# Designing a minibinder for an HTH arsR-type domain

The target was an HTH arsR-type domain-containing protein from the Terrabacteria group.

Target sequence: MTQNAIRLETRAHLLQGLAEPSRLAILEALRRGPACVSDLVDQTGLTQPNVSNHLACLRDCGLVTSRPQGRFVYYALADPDVRILLEQIDRVLRRAGPQIDACPRYQPAAAHAAQAKR

Starting binder: MTVRELLGLYLGHYYNIFRVLYEEAEKRGASPEDRAEFFRLFRGLMRRLAEEVESRGLDYEEAHRILQEENERIEDELFEFFERLLRRARRR

Predicted starting complex, target first:
């Protein structure tokens, strides 16, 4: 049985993989249960190539699994721990979210550009 | 988080899988009898998992390890049964 501590680099890579709003939208849709690509397109409003690309990245990181079922492929959260992780992120954000939203360091470039045009 | 709360989150995860597959099987023409069998499979899986986790006074880490070890098998059983239902529906 391995006693290795989880490396900080591995932890950082997981968090970097999650730091894409489109991927978070896909994960949020999958919290409700398995879905095929067309369902995820409908639920997220993303394009099919974007959904497919993000699913590949999420699968490679171990955050989703895929199962062929006839002519469709069903995607799901890889395990309940991914669901629990997302719930715990939400719990932190209920406290920290307003502070993050007010912080200039995290302002989106598009919102900054719009403000500059005024 | 307690062991019972952790178990509840796992059971809720499997319910979401079951619900989606059950609804899809219904849309694909699975008979009421076949869908009832799927429900009995689901309930049996959940009962067995809950008994394994709750019956021994396990601490959180032991319970979590069991839940993680069982996860792939439970999901595989749900999807494999769903595939059988679809095959039966196509034959009828």
């Amino acid at each position: 049985m391995t006693q290795n501590a989880i490396r900080l680099e591995t932890r950082a890579h997981l968090l970097q993989g999650l730091a894409e709003p489109s991927r978070l939208a896909i994960l949020e849709a999958l919290r409700r249960g398995p879905a095929c690509v067309s369902d995820l397109v409908d639920q997220t409003g993303l394009t099919q190539p974007n959904v497919s690309n993000h699913l590949a990245c999420l699968r490679d990181c171990g955050l989703v699994t895929s199962r062929p079922q006839g002519r469709f492929v069903y995607y799901a959260l890889a395990d309940p721990d991914v669901r629990i992780l997302l719930e715990q992120i939400d719990r932190v954000l209920r406290r920290a979210g307003p502070q993050i939203d007010a912080c200039p360091r995290y302002q989106p470039a598009a919102a900054h550009a719009a403000q500059a045009k005024r | 988080m307690t062991v019972r709360e952790l178990l509840g989150l796992y059971l809720g995860h499997y319910y979401n899988i079951f619900r989606v597959l059950y609804e899809e099987a219904e849309k694909r023409g699975a008979s009421p009898e076949d869908r009832a069998e799927f429900f009995r499979l689901f309930r049996g899986l959940m009962r067995r998992l809950a008994e394994e986790v709750e019956s021994r006074g396990l601490d959180y880490e032991e319970a979590h390890r069991i839940l993680q070890e069982e996860n792939e098998r439970i999901e595989d059983e749900l999807f494999e049964f769903f595939e059988r239902l679809l095959r039966r529906a196509r034959r009828r």

All structures and outcomes here were predicted by computation, and none was measured.

## Around target P80 and R67

The first design combined H13V and E24L. Binder H13 had rested on target P80, while E24 only grazed target Y74. Computed binding fell sharply. V13 lay against target P80 and R83, and L24 against Y74, so the contacts did not explain the loss.

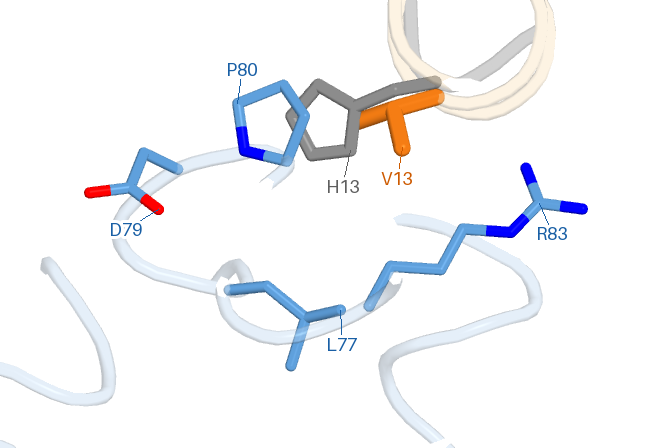
H13V near target P80 and R83, with the old side chain gray, the new one orange and target residues blue. The close-ups each come from a single predicted structure, whose polar contacts are dashed; a bond that most other predictions lack is treated as absent in the text.

Next came M1Y, E24W, Q68L and E75K. M1 and E24 had scarcely reached the target, Q68 hydrogen-bonded to target D81, and E75 formed a salt bridge with target R67. The design was predicted to bind more weakly than the start. The new aromatics found contacts, but L68 gave up the hydrogen bond and K75 put a positive charge beside R67, both plausible costs.

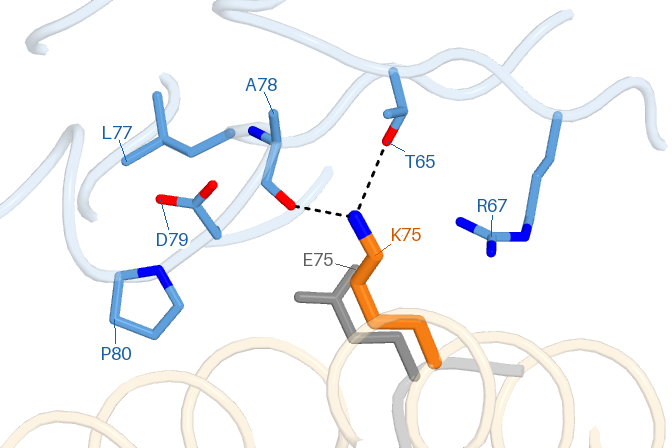
E75K with target T65, R67 and A78.

F79W and E83S changed the binder's third helix, where F79 sat against target P34, R67, Q69 and Y74, and E83 brushed Q69 and G70. Computed binding went up, making this the current lead. W79 kept all four partners, and S83 hydrogen-bonded to Q69. The larger ring may have covered this patch better, though either mutation could have been responsible.

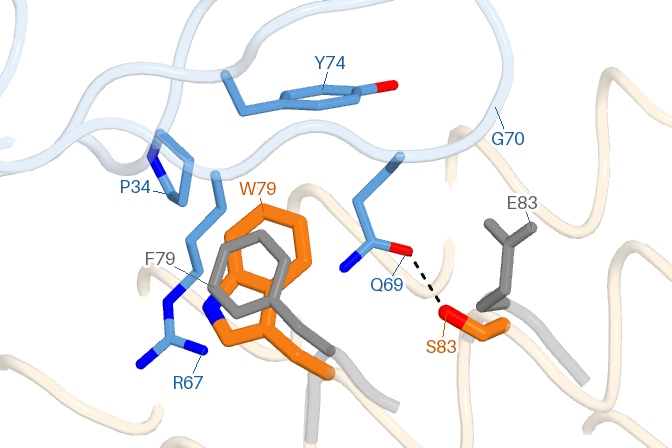
F79W and E83S with target P34, R67, Q69 and Y74.

## Target F72 and the R31–P34 stretch

R28K replaced a binder arginine that leaned on target F72. Computed binding hardly moved, and the lead stayed. K28 made no lasting contact, suggesting that F72 contributed little.

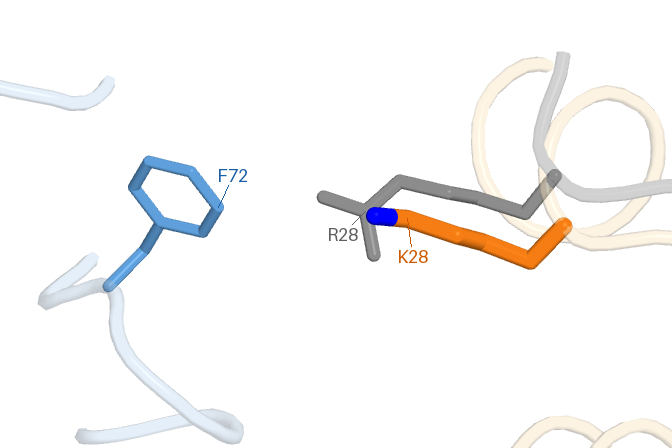
R28K beside target F72.

N16A removed a side chain that hydrogen-bonded to the backbone of target R31 and touched R32. It was predicted to improve binding and was carried forward. A16 only skimmed the target, but binder H13 gained packing and a hydrogen bond with target R83. A smaller residue perhaps let the helix settle more favorably.

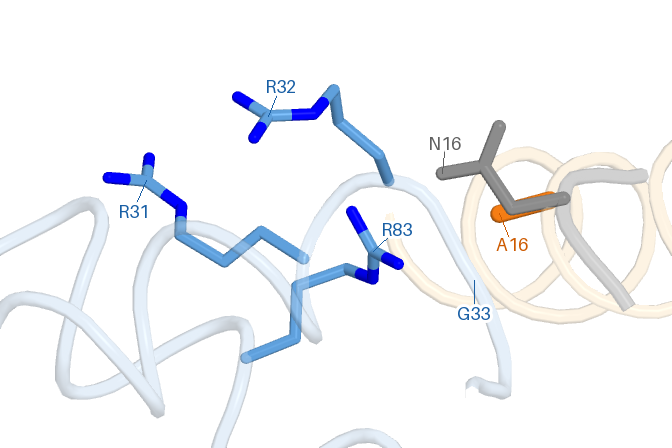
N16A with target R31, R32, G33 and R83.

## The target helix from P80 to E87

L9I, H64Y, E75Y and F82L followed. Binder L9 had touched target I84, H64 bonded to D81, and F82 met Q69, while E75 was by then only loosely near R67 and P80. The design was far inferior by the score. Three replacements kept their partners and Y75 reached target T65, L77 and A78, but binder Y10 lost I84 and N71 lost P80. The bulky tyrosine at 75 may have disturbed the fit.

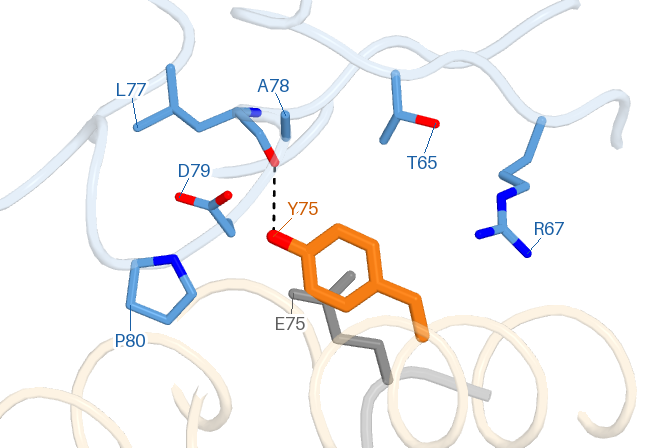
E75Y with target T65, R67, L77 and A78.

Another design carried L9S, Y10F, G12R and L21F. L9 contacted target I84, Y10 covered P80 and I84 and hydrogen-bonded to D81, and neither G12 nor L21 had a stable partner. Predicted to bind more tightly, it became the current lead. S9 added a hydrogen bond to target E87, and R12 a salt bridge. F10 kept the nonpolar contacts without the D81 bond, and F21 reached target P34 and Y74. Pairing with the acid and extending the aromatic packing probably helped, though no mutation was tested alone.

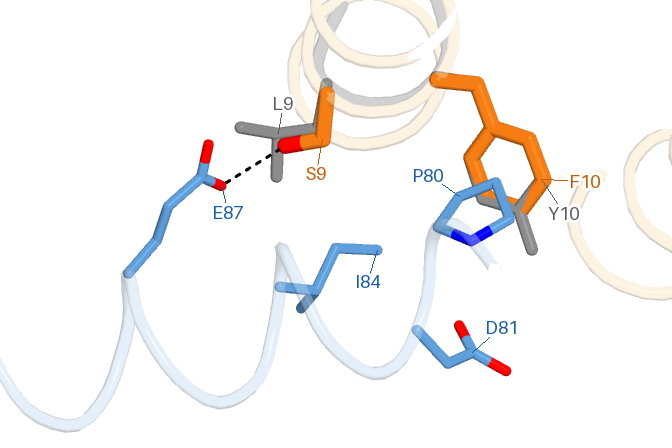
Y10F and L9S with target P80, D81, I84 and E87.

R12K, R28L, E61D and S83G came together. R12 had paired with target E87, R28 touched F72, S83 grazed Q69, and E61 had no partner. The design was level with the lead by the score and was not kept. K12 preserved the salt bridge, so either positive side chain seemed to serve. L28 left F72, while the backbone of G83 bonded to Q69.

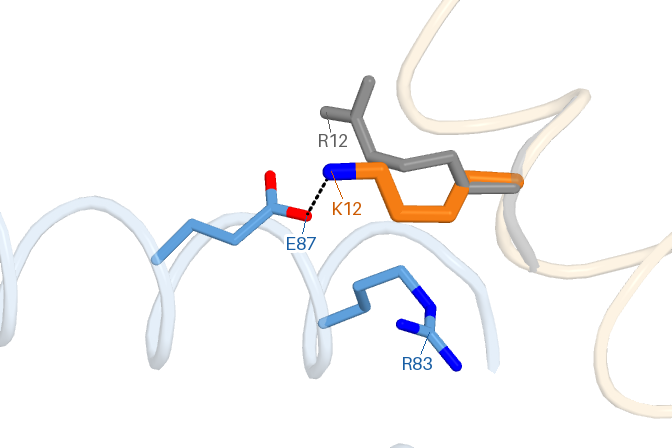
R12K with target R83 and E87.

## The target's P34–Y74 patch and the helix beside it

The next mutations were A16R, V20M, W79N and R90E. A16 lay lightly against the target, V20 met target G33 and P34, W79 spanned its four-residue patch, and R90 sat near the like-charged target R71. Computed binding dropped steeply. M20 kept its partners, but N79 lost P34 and Y74, R16 pressed against positive target R83, and both bonds to E87 vanished. Lost ring packing and charge repulsion likely outweighed any relief from R90E.

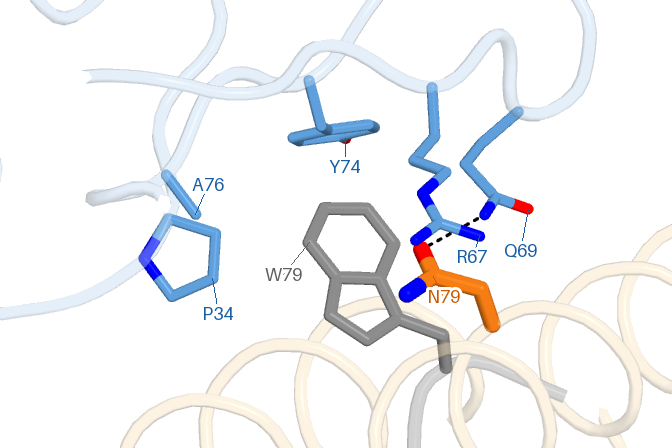
W79N with target P34, R67, Q69 and Y74.

H64Y and L86T altered a hydrogen-bonding partner of target D81 and a leucine at the fringe of Q69. Computed binding was essentially unchanged, and the lead stood. Y64 made the same contacts as histidine, and T86 made none. This tolerance suggested that H64Y had not driven the earlier loss.

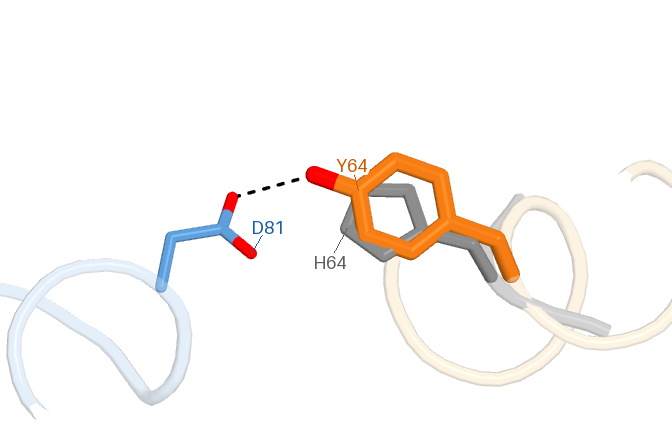
H64Y beside target D81.

S9A, R28M, E75I and F82E replaced residues that engaged target I84 and E87, F72, R67 and Q69, respectively. Together they were predicted to impair binding. A9 kept I84 but could not hydrogen-bond to E87, and I75 could not form a salt bridge with R67. M28 and E82 largely lost contact, and binder F21 left target Y74. The missing polar pairs were plausible causes.

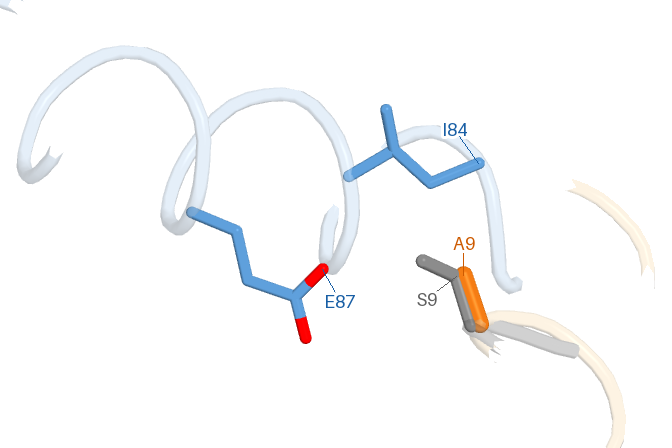
S9A with target I84 and E87.

L6T, F10L, A16S and R28N changed the binder's first helix. F10 had covered target P80 and I84, R28 touched F72, and L6 and A16 made only glancing contacts. The design was predicted to bind much more weakly. S16 hydrogen-bonded to target R83, but L10 reached only P80, and T6 and N28 had no partners. Thinner nonpolar cover over I84 may have been the problem.

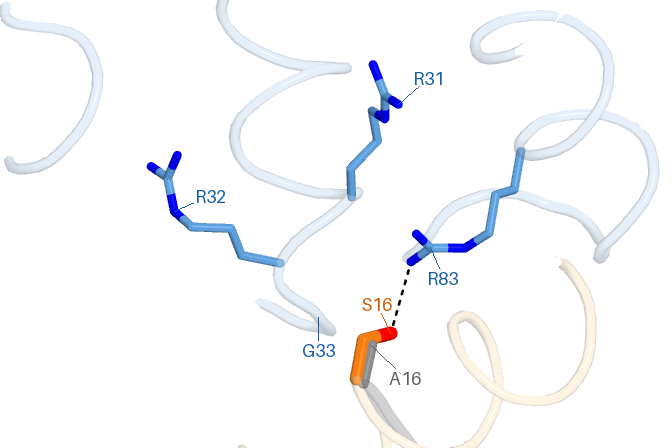
A16S with target R31, R32, G33 and R83.

In E5Q, H13Q, R28M and W79Y, the old residues had varied roles. E5 grazed target R91, H13 lay on D79, P80 and R83 and bonded to R83, R28 met F72, and W79 filled its patch. Computed binding went down. Q13 retained P80 and R83, but Y79 lost P34 and Y74, perhaps because one ring spanned less surface than tryptophan's two.

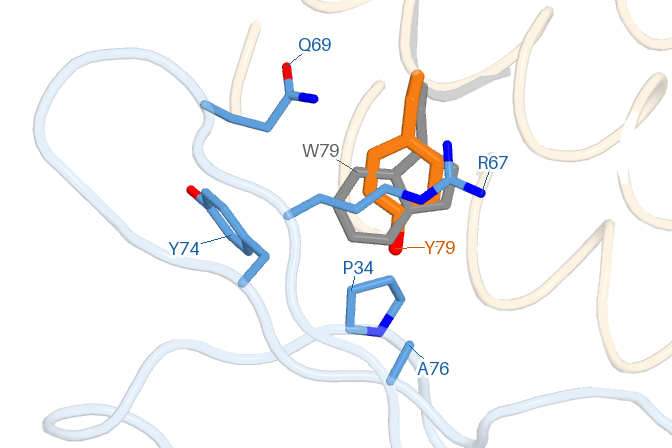
W79Y with target P34, R67, Q69 and Y74.

F10H, R12G, F21L and W79F altered contacts with target P80 and I84, with E87, and with the P34–Y74 patch. The result was markedly inferior by the score. F79 kept the same packing partners, but H10 lost I84, L21 lost contact, and both E87 bonds disappeared. Three mutations restored starting residues and probably undid earlier gains.

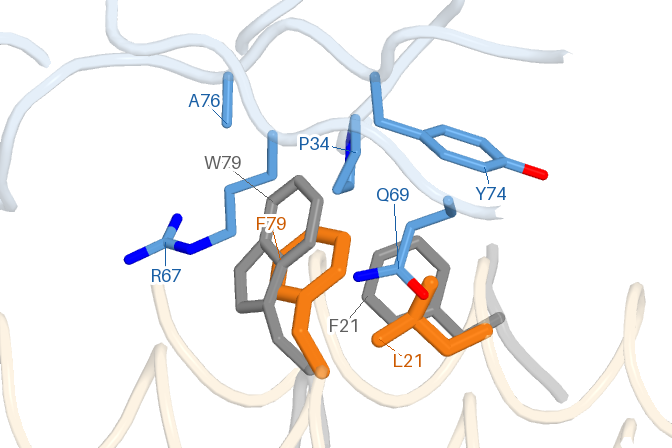
W79F and F21L with target P34, R67, Q69 and Y74.

## Charges around target R67, R83 and E87

R12W and E75R replaced the binder's salt-bridge partners for target E87 and R67. They were predicted to impair binding severely. W12 lay on target R83, R75 bonded to the backbone of A78, and binder S9 lost its bond to E87. The new contacts apparently could not replace two complementary charge pairs.

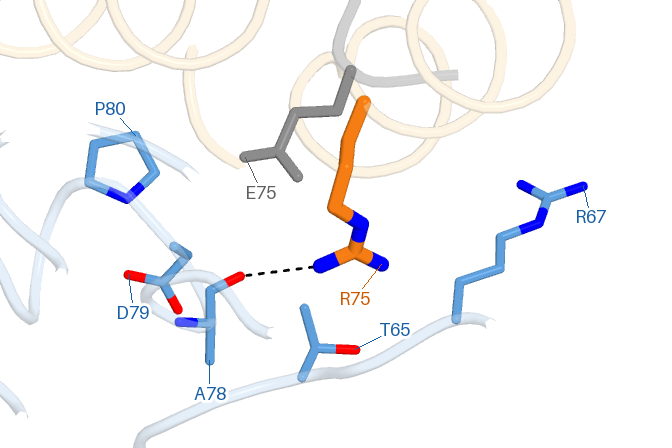
E75R with target R67 and A78.

H13K alone replaced the histidine nestled against target D79, P80 and R83. Computed binding went down a long way. K13 kept D79 and P80 and bonded to the backbone of target L77, but lost R83. Binder F10 also lost I84, F21 lost Y74, and E75 lost its salt bridge. With valine and glutamine also appearing in weaker-scoring designs, histidine's compact polar ring seemed to suit this site particularly well.

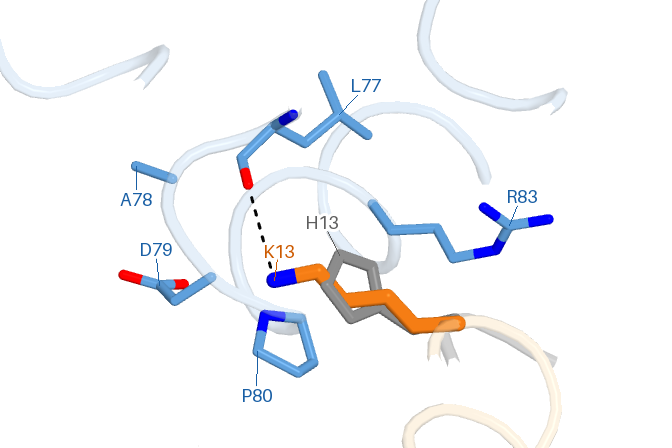
H13K with target L77, D79, P80 and R83.

## What the predictions favor

The best design carried L9S, Y10F, G12R, N16A, L21F, F79W and E83S. It was predicted to bind far more tightly than the start, with a confidently modelled interface.

Final binder: MTVRELLGSFLRHYYAIFRVFYEEAEKRGASPEDRAEFFRLFRGLMRRLAEEVESRGLDYEEAHRILQEENERIEDELWEFFSRLLRRARRR

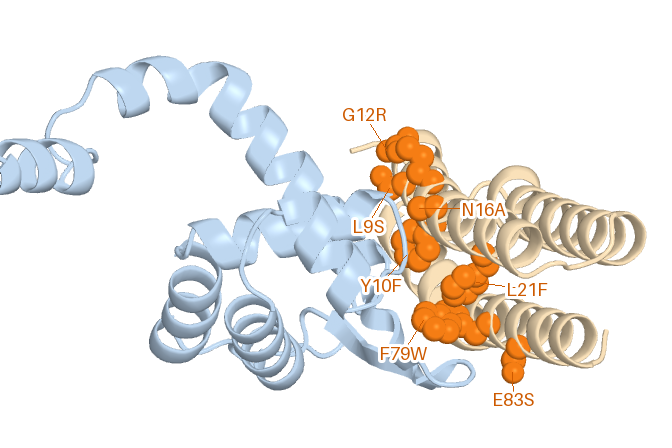
The final complex, with the target pale blue, the binder pale orange and side chains that differ from the start as orange spheres.

The predictions favored aromatic cover on two target patches: binder F10 over P80 and I84, and binder W79 and F21 over P34 and Y74, with W79 also reaching R67 and Q69. Between them, single mutations gave the clearest evidence, supporting histidine at binder position 13 and a small alanine at 16.

They also favored complementary polar partners: serine at 9 and arginine or lysine at 12 for target E87, and glutamate at 75 for target R67. Histidine or tyrosine at 64 served target D81, alongside binder Q68, while position 28 appeared tolerant.

The changes to avoid, mostly inferred from combined mutations, were smaller side chains at 10, 21 or 79, loss of either salt bridge, and positive charges at 13, 16 or 75, close to the target's arginines.